# A nanobody against coenzyme PQQ synthesis D

Let me start with a leucine. It sat on a strand of our target, coenzyme PQQ synthesis D from Caldicellulosiruptor, where the framework and the CDR3 loop of a designed nanobody both met it. To one side lay strands rich in glutamate, and to the other, helices bearing hydrophobic side chains.

Here was the target, possibly a single domain of the protein: MFKKNEFINVRQETEEEYIFFNTKTGETFLLNDIGYIIFECALKSMSMSDLVKNVCQKTNDDIEVANKTIENFIKILLEKNILIQGDTKE

And here was the starting nanobody: QVQLQESGGGLVQAGGSLRLSCAASGTISSIIKMGWYRQAPGKERELVAGIKSDGRTYYADSVKSRFTISRDNAKNTVYLQMNSLKPEDTAVYYCAADTNRFSPLPYWGQGTQVTVSS

The two are predicted to dock like this:
């Protein structure tokens, strides 16, 4: 469903902190452990519903409470070119 | 909407000390974590130290025992006390604040230069 932008390098700084660096633009992004969970689930999930379910399972959040927030976070990751839409050829 | 202003940078000889300050303003009640990061020419920005809203602190291995992060909640300011400075500590130091659990994009300050001469 989603892919990582090939120009994003990811480095874990601590158990709860991940630096994302765009090698093309030089931008630096900082994700916490929850943001990283959302990012990883986005790479593995086949649907938005599955993505939200998997995130909430790991974070112990209620799906009904967290669903919109997770969707909005995915939009931010797409807007910042951290995630890109999956190849529609597949 | 959070604004961060760093201060306290400068030129110092190896073995010396500096204290950096980062004052936060704006919608500061939403801040859950603040920290210091640094970037040397030609390198990626890296963690130096952080402090969470619950008071827990964390440090990069390269600065443990030499640097101390602290917070004054009344002033909405975090400090970085840097002791036993080395030339390899030379960098632009950036303050960052994270405002919610799901935010990938902390607010960054403009940076303050620290230069440690040998």
């Amino acid at each position: 469903m989603f892919k990582k932008n090939e120009f994003i390098n990811v480095r874990q700084e601590t158990e709860e902190e991940y630096i994302f660096f765009n090698t093309k633009t030089g931008e630096t992004f900082l994700l916490n452990d929850i943001g990283y969970i959302i990012f990883e689930c986005a790479l593995k999930s086949m649907s938005m519903s599955d993505l939200v379910k998997n995130v909430c399972q790991k974070t112990n959040d209620d799906i009904e409470v967290a669903n919109k927030t997770i969707e909005n976070f995915i939009k931010i990751l797409l807007e910042k070119n951290i995630l890109i839409q999956g190849d529609t050829k597949e | 909407q959070v604004q961060l202003q760093e201060s306290g940078g400068g030129l110092v000889q190896a073995g010396g000390s500096l204290r950096l300050s980062c004052a936060a303003s704006g919608t500061i009640s939403s801040i859950i974590k603040m920290g210091w990061y640094r970037q040397a020419p030609g390198k990626e920005r890296e963690l130096v130290a952080g402090i969470k809203s619950d008071g827990r602190t964390y440090y990069a291995d390269s600065v443990k025992s030499r640097f101390t992060i602290s917070r004054d909640n009344a002033k909405n300011t975090v400090y970085l006390q840097m002791n036993s400075l080395k030339p390899e500590d030379t960098a632009v130091y950036y303050c960052a604040a994270d405002t919610n659990r799901f935010s990938p994009l902390p607010y960054w300050g403009q940076g303050t230069q620290v230069t440690v001469s040998s």

Every structure and outcome I will describe was predicted by computer, and none was measured. Numbering runs sequentially along each chain and follows no antibody scheme.

That leucine was the target's L30. The binder's Y37 and P106 rested on it, while P104 hydrogen-bonded to its backbone. The binder's K33 and K52 formed salt bridges with the target's E17 and E16, and CDR3 reached across to the helices. Each trial made its replacements in the running best, beginning with this design.

## Trial 1: D98L/F102Y

We begin in CDR3 with D98L/F102Y, and predicted affinity rose sharply. The binder's D98 had made no steady contact, whereas leucine packed on the target's L30. F102 had lain against the target's I34, I38 and T69, and tyrosine kept only T69. Trading a carboxylate for a hydrophobic group beside L30 plausibly helped, but the replacements came together and framework contacts shifted too, so neither can claim the credit. Both were carried forward.

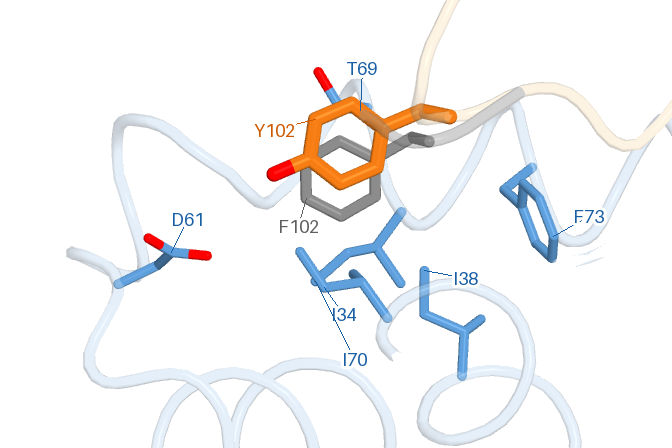
F102Y near the target's I34, I38 and T69, with the old side chain gray, the new one orange and target residues blue. In every panel, a dashed line is a polar contact in that particular model; the description keeps to bonds found in a majority of the models.

## Trial 2: S103P/P104H

With S103P/P104H, further along CDR3, predicted affinity fell steeply. S103 had only grazed the target, and proline there packed on the target's I34, I38 and F73. But the binder's P104 had held a backbone hydrogen bond with L30 and packed on L31, F73 and I76, while histidine merely brushed L30 and F73. The new packing apparently could not make up for that lost seat, and the pair was dropped.

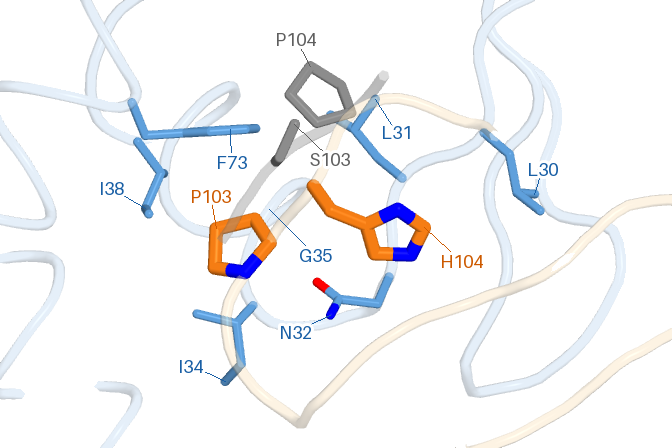
S103P/P104H beside the target's L30, L31, I34, I38 and F73.

## Trial 3: P106H

Predicted affinity fell with P106H, near the end of CDR3. Like proline, histidine packed on the target's L30, and it added a hydrogen bond to that residue's backbone. Framework contacts were reshuffled, with no obvious net loss. The contacts don't explain this fall, and proline stayed.

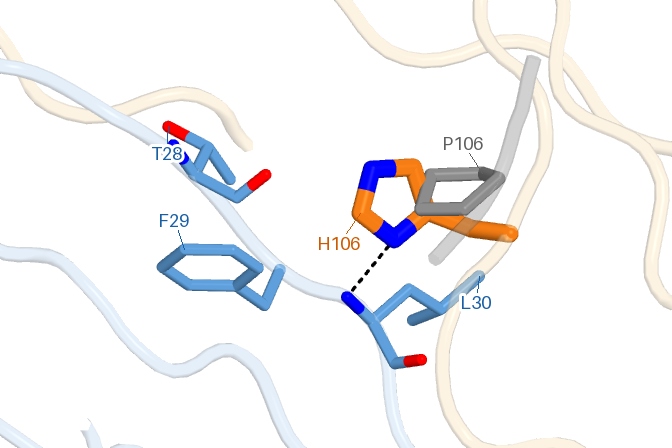
P106H alongside the target's T28, F29 and L30.

## Trial 4: K52Y/A96F

K52Y/A96F, in CDR2 and at the base of CDR3, brought a fall in predicted affinity. The binder's K52 had formed a salt bridge with the target's E16, which tyrosine reduced to a hydrogen bond. Phenylalanine packed on L30, which alanine had hardly reached, but the backbone bond between the binder's P104 and L30 disappeared. Either the lost charge or crowding near L30 could have been responsible. Neither replacement was kept.

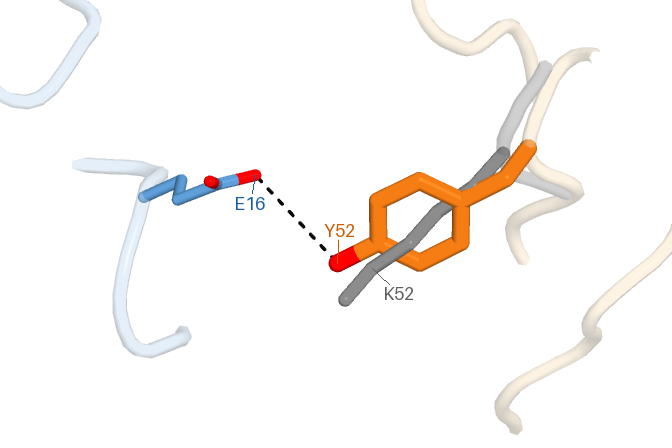
K52Y by the target's E16, with the old binder laid onto the new pose.

## Trial 5: P106Y

Next came P106Y, and predicted affinity rose. Proline had touched only the target's L30. Tyrosine packed on L30, L31 and N32, hydrogen-bonded to E17, and paired backbone to backbone with L30. Notice that the loop also settled differently, with the binder's P104 now bonding to the target's N32. Histidine had not sufficed here, so I suspect the gain needed a long ring with a polar tip, beyond simply removing proline. This became the running best.

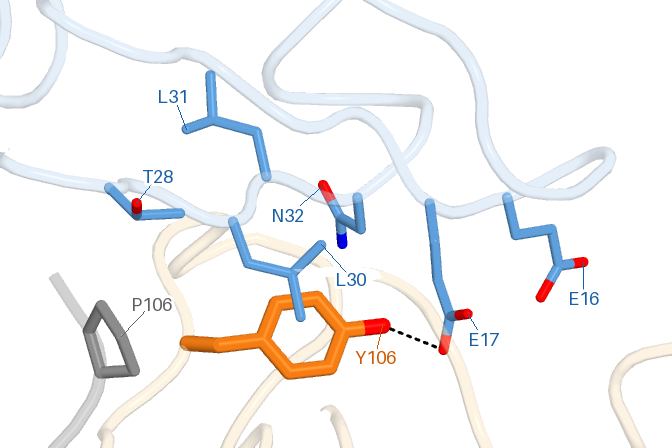
P106Y among the target's E17, L30, L31 and N32.

## Trial 6: P104I

A large fall in predicted affinity followed P104I. The binder's proline had packed on the target's I34, G35 and F73. Isoleucine kept G35, F73 and the backbone bond with N32, and exchanged I34 for L31. So modest a change in contacts hardly accounts for the result. Perhaps proline's ring held CDR3 in shape, which would also fit the histidine trial. P104 remained.

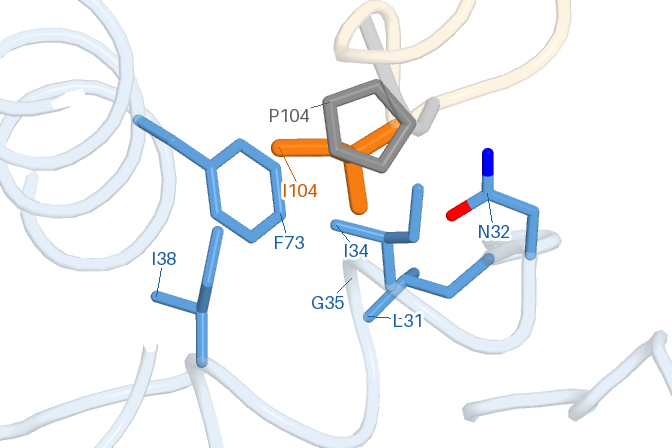
P104I against the target's L31, N32, I34, G35 and F73.

## Trial 7: Y102S

Y102S left predicted affinity essentially unchanged. In the running best, this CDR3 tyrosine packed on the target's I34 and D61 and hydrogen-bonded to D61. Serine gave up the packing but kept the hydrogen bond, which suggests the ring was dispensable in this pose. With nothing gained, tyrosine stayed.

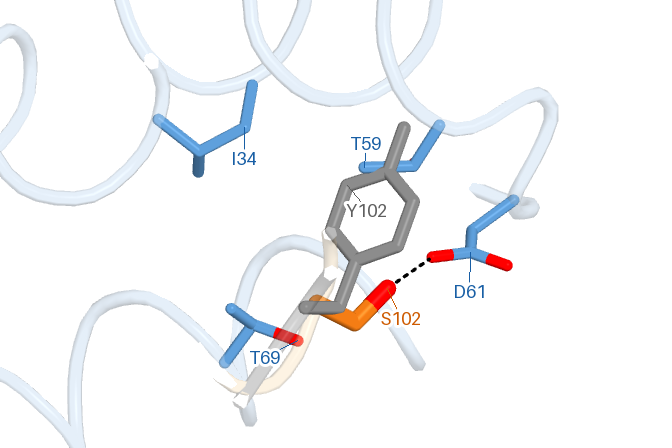
Y102S near the target's I34 and D61.

## Trial 8: L105Y

On making L105Y in CDR3, predicted affinity fell a long way. Leucine had nestled against the target's F29 and L31, whereas tyrosine touched I76 on the helix instead. The binder's neighboring Y106 lost its packing on L31 too. The longer, hydroxyl-tipped ring probably fitted this hydrophobic spot poorly, and leucine was retained.

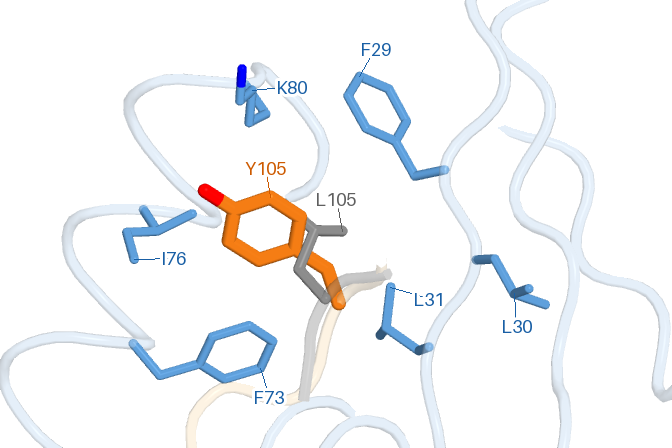
L105Y among the target's F29, L31 and I76.

## Trial 9: K33L/R101Y

For K33L/R101Y, in CDR1 and CDR3, predicted affinity fell heavily. The binder's K33 had bridged to the target's E16 and E17, while leucine scarcely reached E17. At 101, tyrosine preserved arginine's backbone hydrogen bond to N32 and its packing on I34, but lost the salt bridge with D33. Removing positive charge from an acidic face was a likely cause, though this trial could not divide the blame. The running best stood.

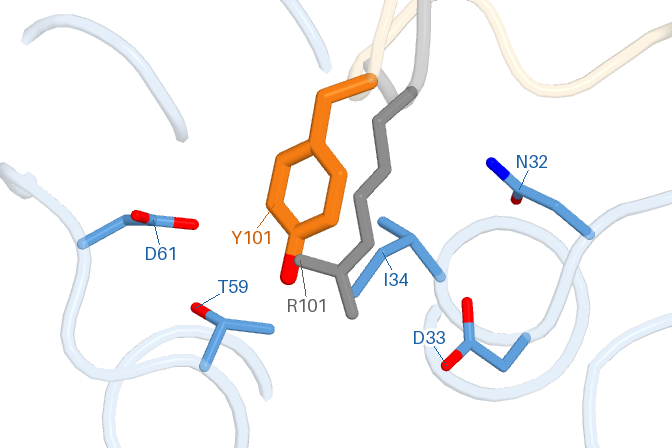
R101Y beside the target's N32, D33 and I34.

## Trial 10: Y106N

Y106N produced a steep fall in predicted affinity. Asparagine still packed on the target's L30 and hydrogen-bonded to its backbone. Gone were tyrosine's backbone-to-backbone pairing, its bond to E17 and its packing on L31 and N32. Like histidine, asparagine seemed too short to span this patch, and it was set aside.

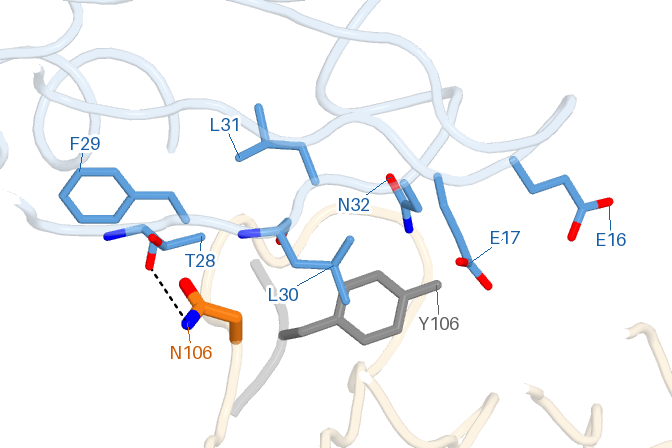
Y106N near the target's E17, L30, L31 and N32.

## Trial 11: Y106W

Predicted affinity also fell with Y106W, though less steeply. Tryptophan kept the backbone pairing with the target's L30 and packed on E17, L30 and L31, but lacked tyrosine's hydrogen bond to E17. The binder's K33 and K52 lost their salt bridges with E17 and E16, respectively. I infer that a big ring recovered much of the packing, while tyrosine's shape and hydroxyl better suited the glutamates. Tyrosine stayed.

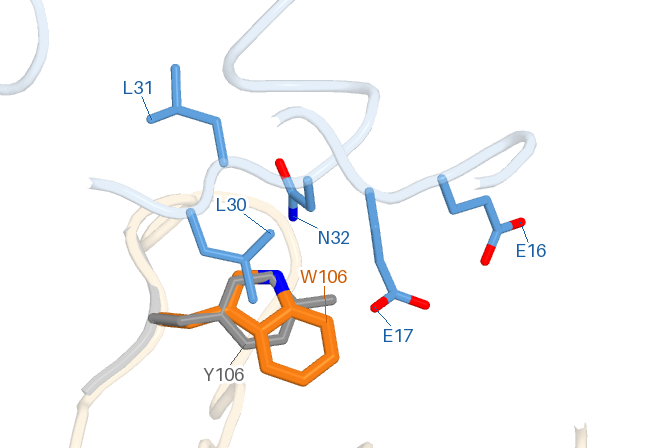
Y106W against the target's E17, L30 and L31.

## Trial 12: Y58I/N100S

With Y58I/N100S, in CDR2 and CDR3, came a rise in predicted affinity. The binder's Y58 had packed on the target's T14 and E17 and hydrogen-bonded to E17, whereas isoleucine touched only T14. Serine at 100, like asparagine, just skimmed N32. The binder's Y37 also lost its hydrogen bond to E17. Crowding around that glutamate may have eased, but the contacts offer no clear explanation, and neither replacement was tested alone. Both entered the running best.

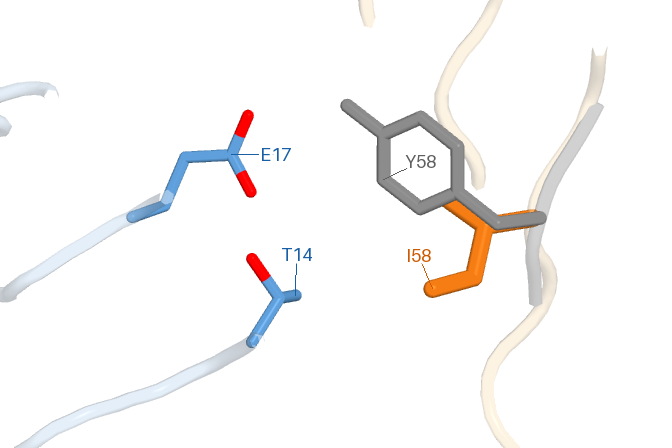
Y58I beside the target's T14 and E17.

## Trial 13: L98H/R101K

Back in CDR3, L98H/R101K made predicted affinity fall sharply. The binder's L98 by now packed on the target's N32, and histidine did likewise while adding a hydrogen bond. Lysine kept arginine's backbone bond to N32 but lost both the D33 salt bridge and the I34 packing. Positive charge alone may not have been enough at 101, although histidine could also have been costly. The pair was discarded.

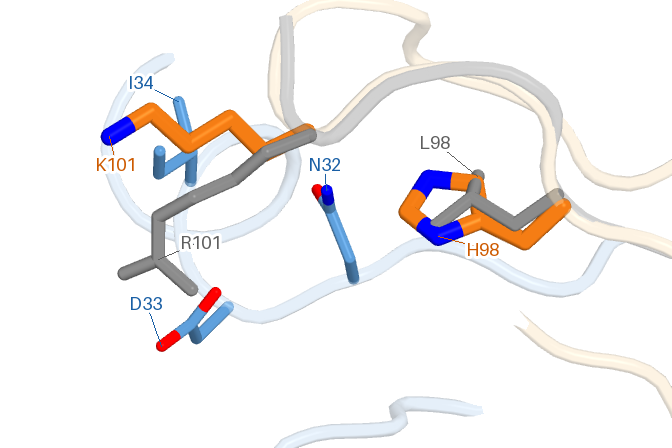
L98H/R101K near the target's N32, D33 and I34.

## Trial 14: I32L

Predicted affinity held steady with I32L. Neither side chain at this CDR1 position made lasting contact with the target, so a neutral exchange of isomers was unsurprising. Isoleucine stayed.

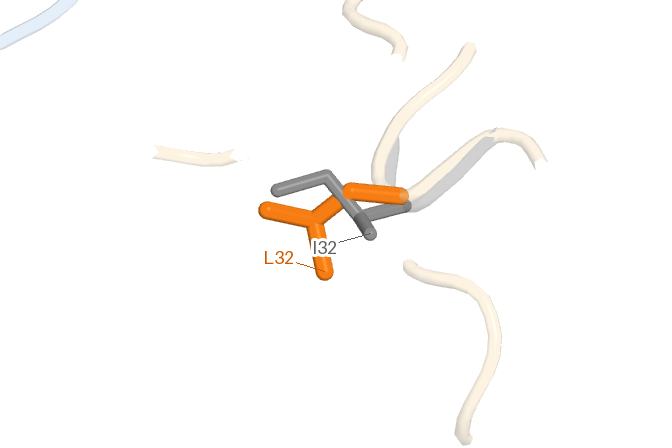
I32L, with no target residue close enough to be drawn.

## Trial 15: I58L

I58L made no real difference to predicted affinity. Leucine packed on the target's T14 just as isoleucine had, suggesting that this CDR2 contact was indifferent to where the side chain branched. The running best kept isoleucine.

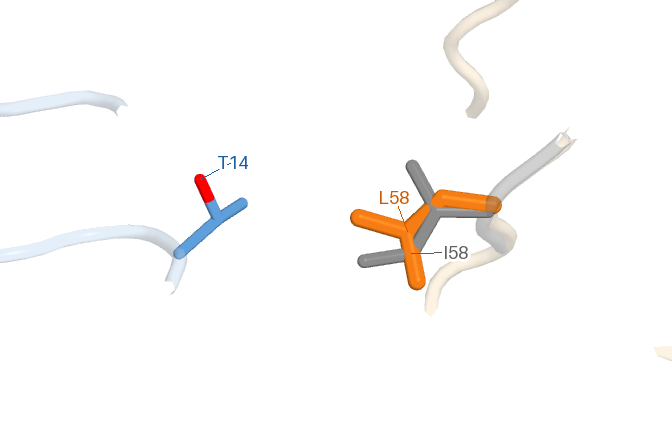
I58L next to the target's T14.

## Trial 16: S29G/T99L

After S29G/T99L, predicted affinity was about where it had been. These binder positions, in CDR1 and CDR3, had no steady target contact before or after, so the added hydrophobic bulk presumably found nothing to pack on. Neither was adopted.

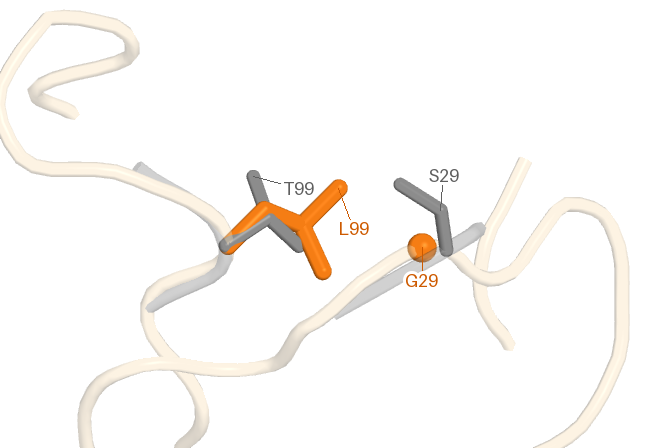
S29G/T99L, with no target residue near enough to be drawn.

## Trial 17: R101Y

Here R101Y was made alone, and predicted affinity fell. Tyrosine kept the contacts with the target's N32 and I34, and it packed on and hydrogen-bonded to D33. That neutral bond seemed a poor substitute for arginine's salt bridge. The fall was milder than with K33L/R101Y, hinting that the binder's K33 mattered too, although the running best had changed in between. Arginine stayed.

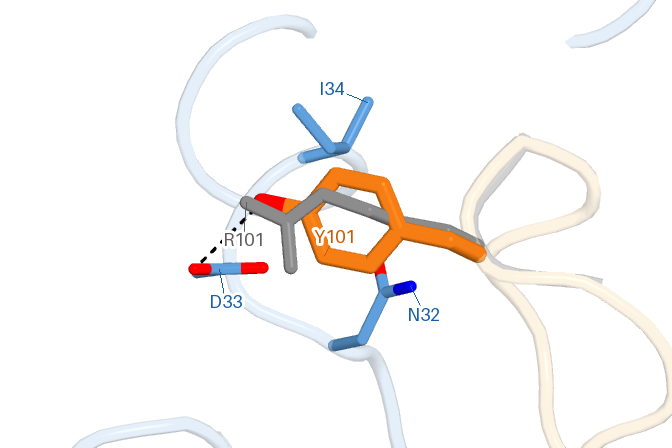
R101Y alongside the target's N32, D33 and I34.

## Trial 18: R101T

A fall in predicted affinity came with R101T. Threonine maintained the backbone bond to the target's N32 and the packing on I34, but made no contact with D33. Every replacement tried at this binder position had lost that salt bridge, making it the likeliest reason for arginine's advantage. R101 was kept.

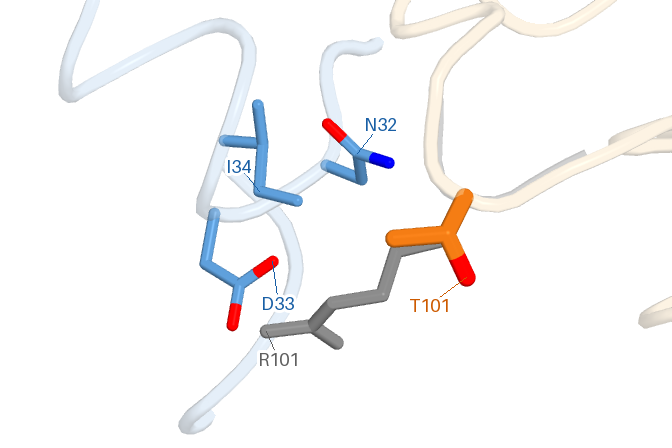
R101T by the target's N32, D33 and I34.

## Trial 19: I31V/S103D

With I31V/S103D, in CDR1 and CDR3, predicted affinity neither rose nor fell appreciably. Neither binder position touched the target steadily, before or after. Even a new negative charge was tolerated, probably because it stayed clear of the acidic surface. The running best was unchanged.

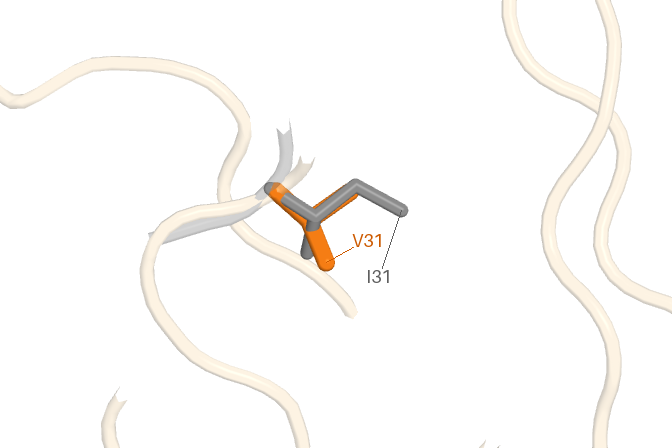
I31V, with no target residue close enough to be shown.

## What this target wants

The overall best came from trial 12 and carried Y58I/D98L/N100S/F102Y/P106Y. Its modelled interface was a confident one, and its predicted affinity was far above that of the start.

Here was its sequence: QVQLQESGGGLVQAGGSLRLSCAASGTISSIIKMGWYRQAPGKERELVAGIKSDGRTIYADSVKSRFTISRDNAKNTVYLQMNSLKPEDTAVYYCAALTSRYSPLYYWGQGTQVTVSS

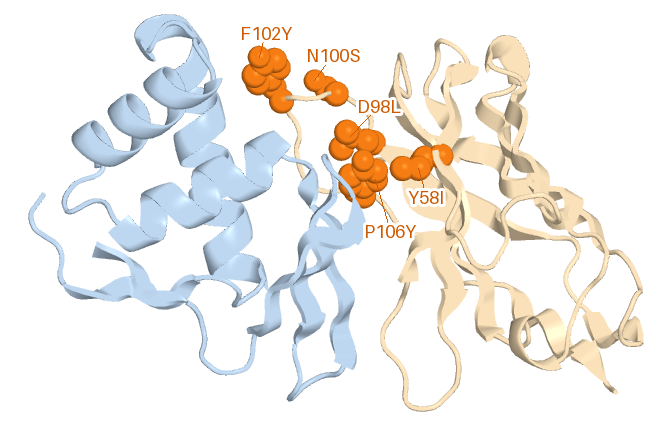
The whole final complex, with the target pale blue, the binder pale orange and the side chains that differ from the start as orange spheres.

So what did the predictions favor? Above all, they favored a CDR3 laid along the target's strand from F29 to N32. The binder needed tyrosine at 106 to cover L30 and reach E17, leucine at 105 against F29 and L31, and proline at 104 against I34, G35 and F73. Around that core they favored positive charge: arginine at 101 for the target's D33 and, on evidence from paired replacements only, lysines at 33 and 52 for E16 and E17.

The binder's framework Y37, E44, R45, L47 and W108 also contacted the target's strands, but were never varied. Leucine at 98 belonged to the best design without being tested alone. There was latitude at 58, where isoleucine or leucine served, at 102, where serine matched tyrosine, and at positions clear of the target.

The changes to avoid, by these predictions, were giving up P104, putting tyrosine at 105, using a shorter or bulkier side chain than tyrosine at 106, and sacrificing salt bridges to the target's acidic residues, even for a new hydrogen bond.